Mutating a nanobody against a Ligilactobacillus bacteriocin immunity protein

The target was a bacteriocin immunity protein from Ligilactobacillus, or possibly one domain of it. The site was a largely helical surface, rich in charged side chains with hydrophobic ones between them.

Target sequence: MINWFSGGKERSKNTIDLLIDLHKSFSDSDSYSEKEVCELIRKYIRELKNPSYPVPYILNNFNLEFSKLLRIYKINLTDYQSNLLKCIRKVSNIRYGFNI

Starting nanobody: QVQLQESGGGLVQAGGSLRLSCAASGRTSSINVMGWYRQAPGKERELVATITSNGGTNYADSVRGRFTIARDNAKNTVYLQMNSLNPEDTAVYYCNAATVDDGGYYITYYWGQGTQVTVSS

This is the structural model for those sequences.
Amino acid sequence: MINWFSGGKERSKNTIDLLIDLHKSFSDSDSYSEKEVCELIRKYIRELKNPSYPVPYILNNFNLEFSKLLRIYKINLTDYQSNLLKCIRKVSNIRYGFNI
Amino acid sequence: QVQLQESGGGLVQAGGSLRLSCAASGRTSSINVMGWYRQAPGKERELVATITSNGGTNYADSVRGRFTIARDNAKNTVYLQMNSLNPEDTAVYYCNAATVDDGGYYITYYWGQGTQVTVSS
């Protein structure tokens, strides 16, 4: 039996995990605005599966587009969602073994 | 192609503790996120806690500080430790796993059959 707890071999798997968790937190709603958020999250999961740019750059773009949707639709994040977004923002700013 | 089996539910007095288990089988290496949801009679199913493949955790506000989600890599099992239980925690608790296909087009959610938790006053 393969143990999923030992981590994946996919590119950007930790970041994809965070986006899937965030997607689930919006997907229980039938509201149009939250469906738009789910579509945005899915777009970035696809991008991370086949990245054209470094992960921090992709996630910075996600953060910008996500924030725009929150403003347009006046969405208030739950503490659960805010915590996930904090984790995603850390990845967009993180140094994966780099010192610049 | 992931199967989930919950166990550990039961009847417990208010203020008590209970530990739920969720054993995963099948294509477990493809799992991105596991979590616990609950559904009380006449209410919609609600998120309780999640754990990512690297061990990051997150909790609903209603259970923060009382419940702990954890994993045991040797057993392919995720646990929910529930402390300081009150009657409002009475529900069927469901294990959930999420996967995404290689292209990122489809997120698939798998559910266990549920385990009843009843907290008596």
């Amino acid at each position: 039996m393969i143990n999923w707890f030992s981590g994946g071999k996919e590119r950007s798997k930790n970041t994809i995990d965070l986006l899937i968790d965030l997607h689930k937190s919006f997907s229980d709603s039938d509201s149009y605005s939250e469906k738009e958020v789910c579509e945005l999250i899915r777009k970035y999961i696809r991008e991370l599966k086949n990245p054209s740019y470094p992960v921090p750059y992709i996630l910075n773009n996600f953060n910008l587009e996500f924030s725009k949707l929150l403003r347009i639709y006046k969405i208030n994040l739950t503490d659960y969602q805010s915590n996930l977004l904090k984790c995603i923002r850390k990845v967009s700013n993180i140094r994966y073994g780099f010192n610049i | 192609q992931v199967q989930l089996q919950e166990s550990g539910g039961g009847l417990v007095q208010a203020g008590g503790s209970l530990r739920l288990s969720c054993a995963a089988s099948g294509r477990t290496s493809s799992i991105n996120v596991m979590g616990w949801y609950r559904q009380a009679p006449g209410k919609e199913r609600e998120l309780v806690a999640t754990i990512t493949s690297n061990g990051g955790t997150n909790y609903a506000d209603s259970v923060r500080g009382r419940f702990t989600i954890a994993r045991d890599n040797a057993k392919n099992t995720v646990y929910l430790q529930m402390n300081s239980l009150n009657p409002e925690d009475t529900a069927v608790y469901y294990c959930n796993a999420a996967t995404v296909d290689d292209g990122g087009y489809y997120i698939t959610y798998y559910w266990g059959q549920g385990t009843q938790v009843t907290v008596s006053s």

All structures, and all calls on whether binding rose, fell or held, were computed rather than measured. Numbering is sequential along each chain, with no antibody scheme applied. Mutations were always in the nanobody, each mutant being made from and compared with the parent, the best design up to then.

The first mutant combined Asn32Gln, Met34Phe, Thr50Val and Asp101Gly. Asn32 had hydrogen-bonded to target Asp17, Thr50 to Asp21 and Tyr80, and the Asp101 backbone to Lys49; Met34 had no steady contact. Introducing them was predicted to lower binding sharply. The complex could not be modelled reliably, and no single mutation could be blamed.

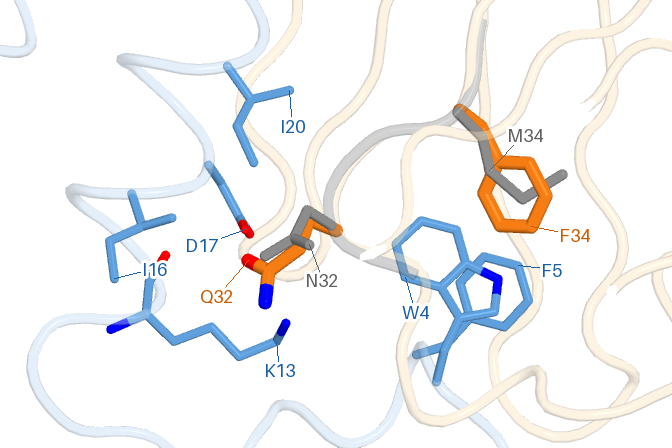
Asn32Gln and Met34Phe near target Lys13, Asp17 and Ile20, with old side chains gray, new ones orange and target residues blue. Each close-up shows one of several predicted models, with close polar atoms joined by dashes; only those that persist from model to model count as bonds in the text.

Ser29Phe changed a CDR1 residue with no steady contact, and Tyr105Asp a CDR3 residue resting on target Arg46. Predicted binding went up, and this became the parent. Phe29 made no steady contact either, while Asp105 formed a salt bridge with Arg46 and a backbone hydrogen bond with Arg42. An acid suits those arginines, but the pairing left the credit unassigned.

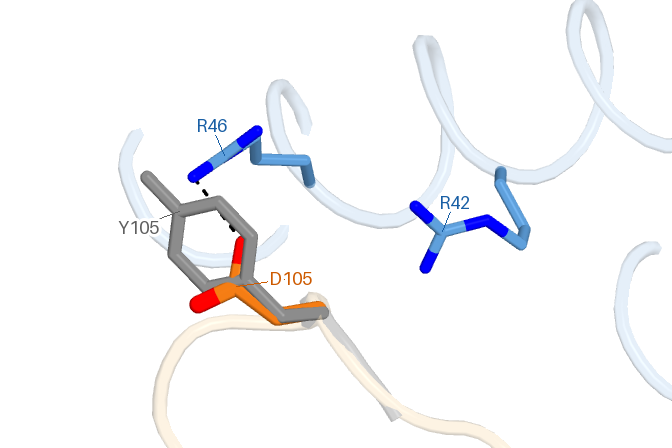
Tyr105Asp beside target Arg42 and Arg46.

Gly104Arg altered a CDR3 residue that grazed target Arg42, Ile45, Arg46 and Lys49. The consequence for complex formation was a predicted loss. Arg104 only brushed Lys49, and its positive charge probably sat badly in this basic patch, although its neighbours gained backbone hydrogen bonds.

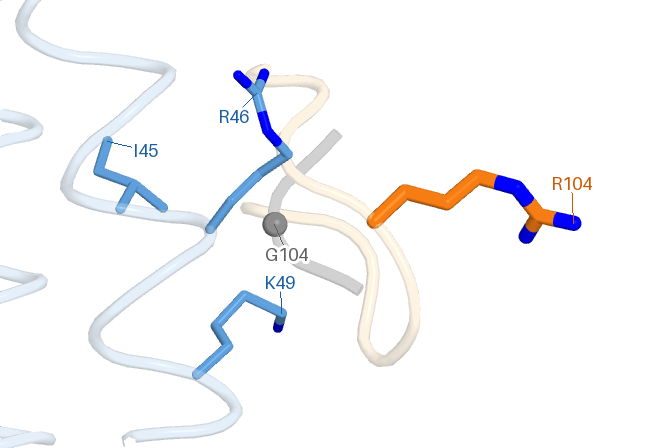
Gly104Arg near target Ile45, Arg46 and Lys49.

Ala98Pro fell near the base of CDR3, where alanine lightly touched target Ile20. Introducing it was predicted to weaken binding greatly, and no dependable pose emerged. Proline lacks an amide hydrogen and restricts the backbone, so it may have distorted the loop.

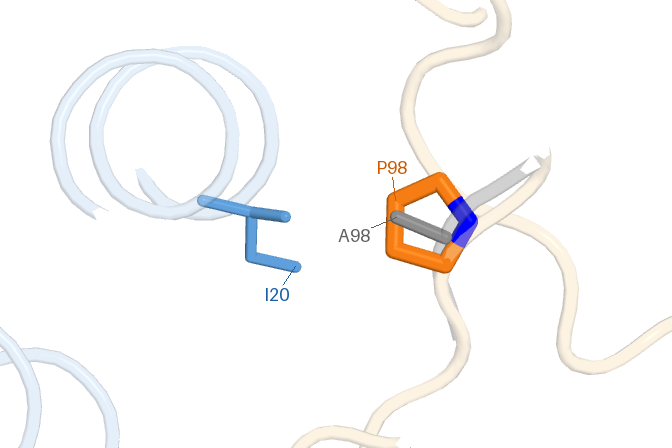
Ala98Pro near target Ile20.

Thr52Trp enlarged a CDR2 residue that lay against target Asp17. Modelled binding rose, and the mutation was carried forward. The indole kept that contact, reached Leu18, Asp21 and Leu84, and hydrogen-bonded to Asp21. It probably helped by covering hydrophobic surface beyond threonine's reach while still offering a polar partner.

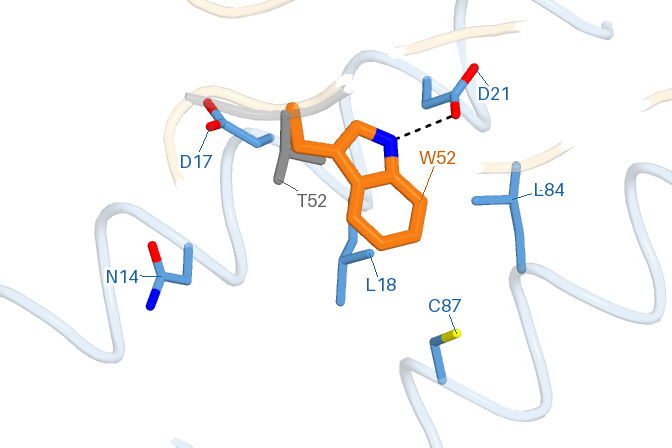
Thr52Trp among target Asp17, Leu18, Asp21, Leu84 and Cys87.

Asn96Gln came together with Asp105Thr, both in CDR3. Asn96 had skimmed target Lys24, and Asp105 had engaged Arg42 and Arg46. The computed result was a loss of binding. Gln96 had no steady contact, Thr105 hardly reached the arginines, and nanobody Leu47 and Thr50 both let go of Lys24.

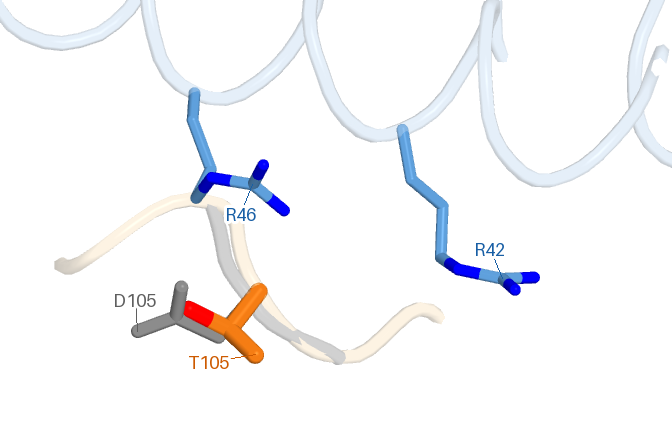
Asp105Thr beside target Arg42 and Arg46.

Asp105Thr was then made alone, again replacing the salt-bridging aspartate. Introducing it was predicted to leave binding about intact, and the parent was retained. Thr105 again only grazed the arginines, so the bridge seemed dispensable, perhaps because water competes well for such charges. That pointed to Asn96Gln, alone or in combination, as the previous mutant's problem.

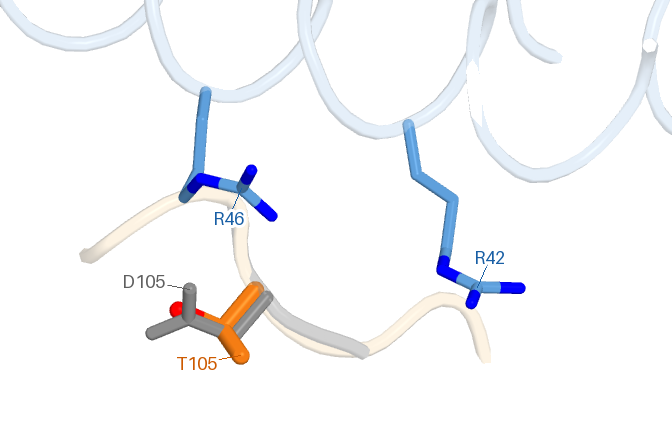
Asp105Thr on its own, with target Arg42 and Arg46.

Tyr109Phe removed a hydroxyl from a CDR3 ring that lay on target His23 and Lys24, hydrogen-bonding to His23 and the Lys24 backbone. Predicted binding fell steeply. Phe109 still touched Lys24 but lost both bonds and the packing on His23, suggesting that the hydroxyl anchored this part of the loop.

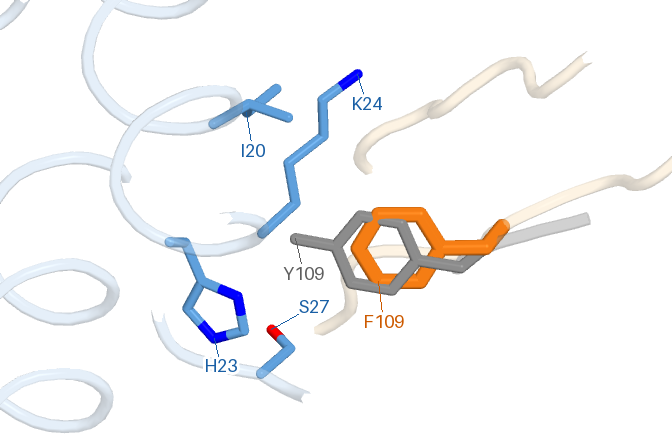
Tyr109Phe near target Ile20, His23, Lys24 and Ser27.

Tyr109Trp put a larger ring at the same contact with target His23 and Lys24. The consequence was a large predicted loss, with no credible model of the complex. An indole can donate a hydrogen bond, but presumably could not match tyrosine's shape and hydroxyl position.

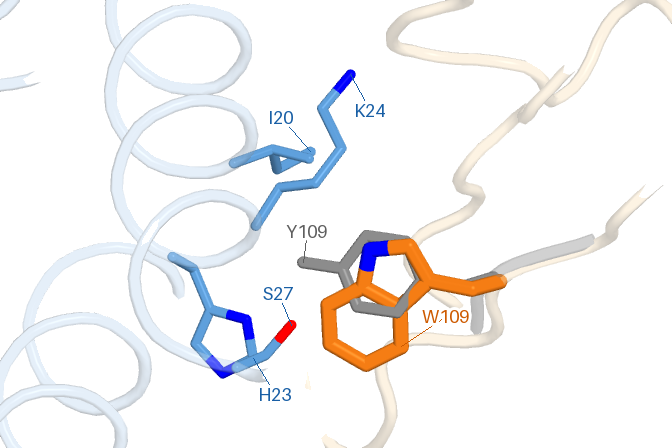
Tyr109Trp near target Ile20, His23, Lys24 and Ser27.

Thr99Asn and Thr108Tyr changed two CDR3 residues without steady target contacts. Introducing them was predicted to lower binding severely. Neither new residue engaged the target, yet the pose shifted and nanobody Thr50 lost its bond to target Lys24. Direct contacts did not explain this; the loop's shape may have changed.

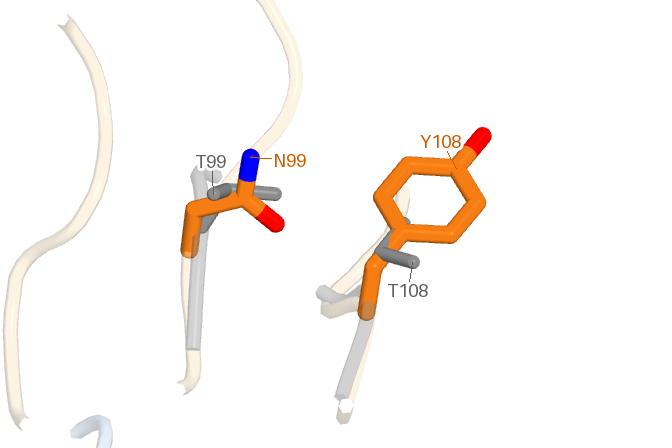
Thr99Asn and Thr108Tyr, with no target residue close enough to draw.

Thr50Asp charged a CDR2 residue that hydrogen-bonded to target Asp21, Lys24 and Tyr80. Modelled binding went far down. Asp50 gained a salt bridge with Lys24 but sat close to Asp21 and lost the bonds to it and Tyr80. Repulsion and the missing hydroxyl probably outweighed the new ion pair.

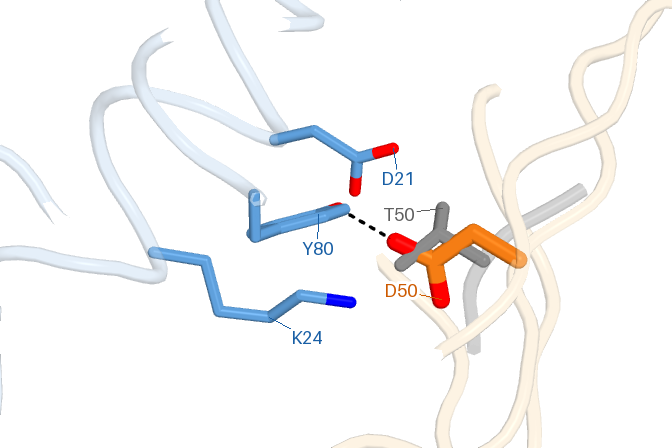
Thr50Asp among target Asp21, Lys24 and Tyr80.

Asn32Phe, Thr99Asn, Gly103Ser and Gly104Ser came next. Asn32 had contacted target Asp17 and Ile20, Thr99 nothing steadily, and the glycines had skimmed the patch around Lys49. The outcome was a predicted gain, and all four passed into the parent. Phe32 made no steady contact, and Asn99 and Ser103 only light ones, but the Ser104 backbone bonded to Lys49 and that of nanobody Ile31 to target Lys13. Replacing glycines may have steadied CDR3, though no mutation was isolated. Asn99 being tolerated here cast suspicion on Thr108Tyr in the earlier pair.

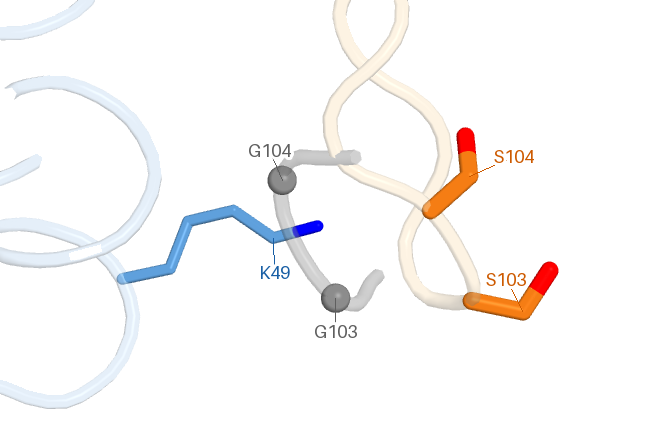
Gly103Ser and Gly104Ser beside target Lys49.

Asn54Gln was combined with Asp102Thr, Ser103Gly and Ser104Ala. Asn54 had rested on target Asn14, the backbones of Asp102 and Ser104 had bonded to Lys49, and Ser103 had brushed it. Introducing these was predicted to lower binding. Gln54 added a bond to Asn14 and Ala104 kept its backbone bond, but Thr102 did not, and nanobody Asp105 and Tyr106 lost contacts with target Arg42. A looser CDR3 plausibly cost more than CDR2 gained.

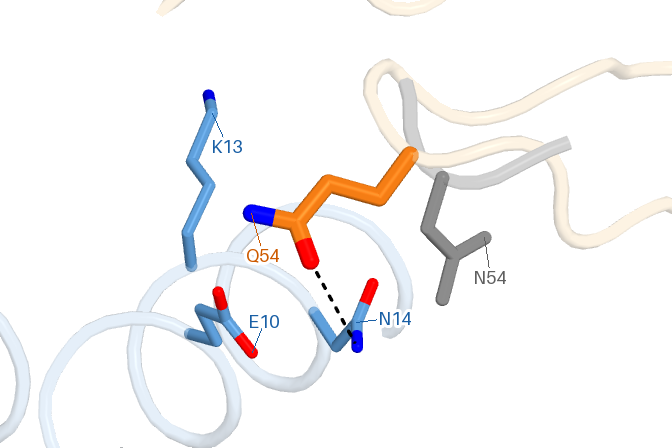
Asn54Gln near target Glu10, Lys13 and Asn14.

Val33Ala, Thr50Ile, Ser53Asn and Asp105Met spanned all three loops. Val33 had lain on target Asp17 and Ile20, Thr50 had bonded to Asp21 and Tyr80, Ser53 to Asp17, and Asp105 had paired with both arginines. Predicted binding dropped heavily, leaving no trustworthy pose. Losing the Thr50 hydroxyl was again a suspect, though only one of several.

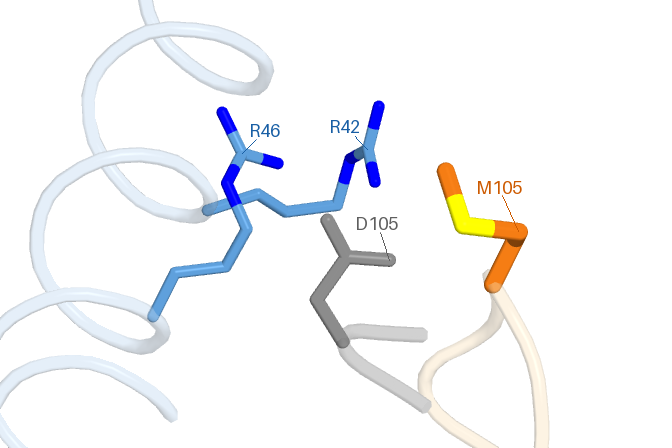
Asp105Met beside target Arg42 and Arg46.

Ile31Val and Ser104Asn changed residues whose backbones bonded to target Lys13 and Lys49, respectively. The computed consequence was essentially no difference, so the parent stayed. Both bonds survived, as one might expect of main-chain contacts after modest side-chain changes.

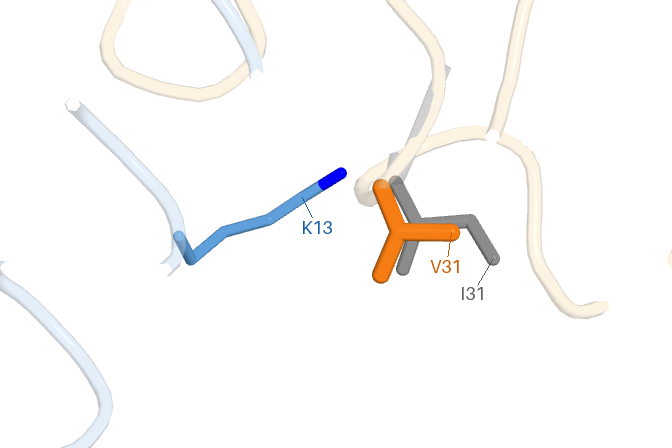
Ile31Val beside target Lys13.

Tyr59Phe, Asp101Glu, Asp102Asn and Tyr109Ile were made together. Tyr59 had grazed target Tyr80, both aspartates had made backbone bonds to Lys49, and Tyr109 had held His23 and Lys24. Introducing them was predicted to lower binding drastically, and the nanobody could not be placed with confidence. Given the single mutants at 109, losing that tyrosine may have been enough.

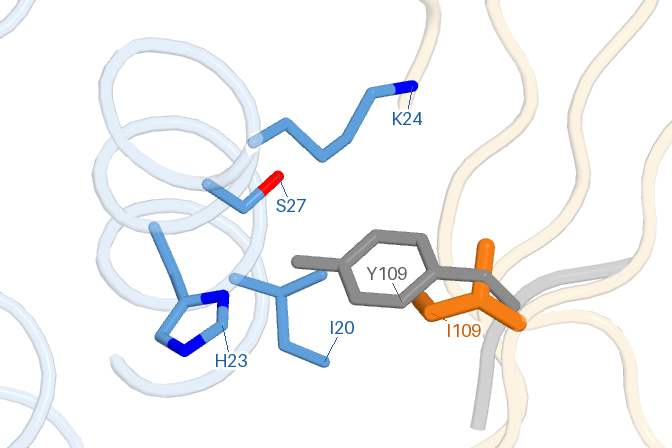
Tyr109Ile near target Ile20, His23, Lys24 and Ser27.

Trp52Asp was paired with Ser103Asp. The tryptophan had covered target Asp17, Leu18, Asp21, Leu84 and Cys87, whereas Ser103 only brushed Lys49. Modelled binding fell a long way. Asp52 gave up the hydrophobic contacts and set its charge beside Asp17, the likelier cause, since Asp103 merely brushed Lys49 as serine had.

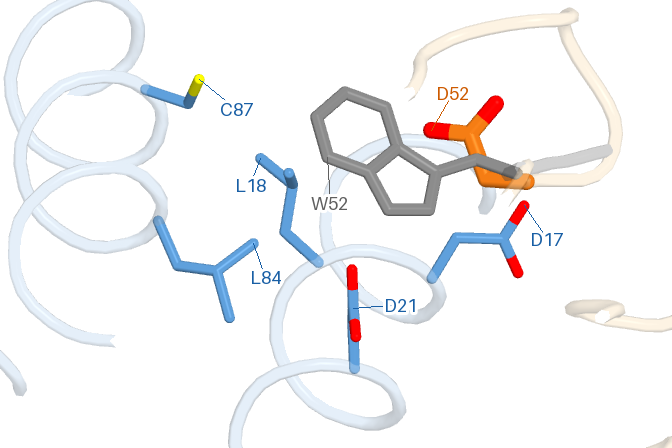
Trp52Asp among target Asp17, Leu18, Asp21, Leu84 and Cys87.

Asn54Ser and Ser104Gly shortened one residue resting on target Asn14 and another whose backbone bonded to Lys49. The result was a large predicted loss. Ser54 scarcely reached Asn14, and the backbone bonds from nanobody positions 101, 102 and 104 to Lys49 all vanished. That fitted glycine loosening the loop, although Asn54Ser may have contributed.

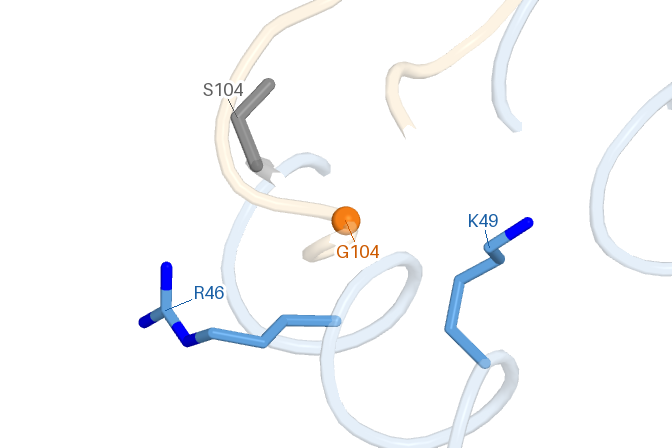
Ser104Gly near target Arg46 and Lys49.

The best design overall carried Ser29Phe, Asn32Phe, Thr52Trp, Thr99Asn, Gly103Ser, Gly104Ser and Tyr105Asp. It was predicted to bind far better than the starting nanobody, through a confidently modelled interface.

Final nanobody: QVQLQESGGGLVQAGGSLRLSCAASGRTFSIFVMGWYRQAPGKERELVATIWSNGGTNYADSVRGRFTIARDNAKNTVYLQMNSLNPEDTAVYYCNAANVDDSSDYITYYWGQGTQVTVSS

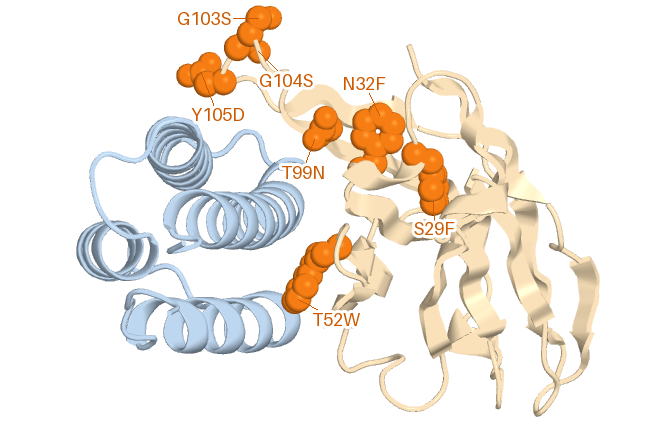
The whole final complex, with the target pale blue, the nanobody pale orange and side chains that differ from the start as orange spheres.

For this target, the predictions favored tryptophan at nanobody position 52, covering target Leu18, Leu84 and Cys87 while bonding to Asp21; threonine at 50, bridging Asp21 and Tyr80; and tyrosine at 109, holding His23 and Lys24. Around these, the best model kept nanobody Ser53 bonded to target Asp17, and the hydrophobic Val33, Val100 and Ile107 against target Ile20. Its CDR3 presented backbone to target Lys49, apparently best with a small neutral residue other than glycine at 104. Position 105 accepted aspartate or threonine, so its salt bridges appeared optional.

The predictions disfavored acids at 50 or 52, which face the target's aspartates, as well as arginine at 104 near its basic patch, proline at 98 and every replacement tried for Tyr109. Less certainly, they also argued against lengthening Asn96 or putting a bulky ring at 108.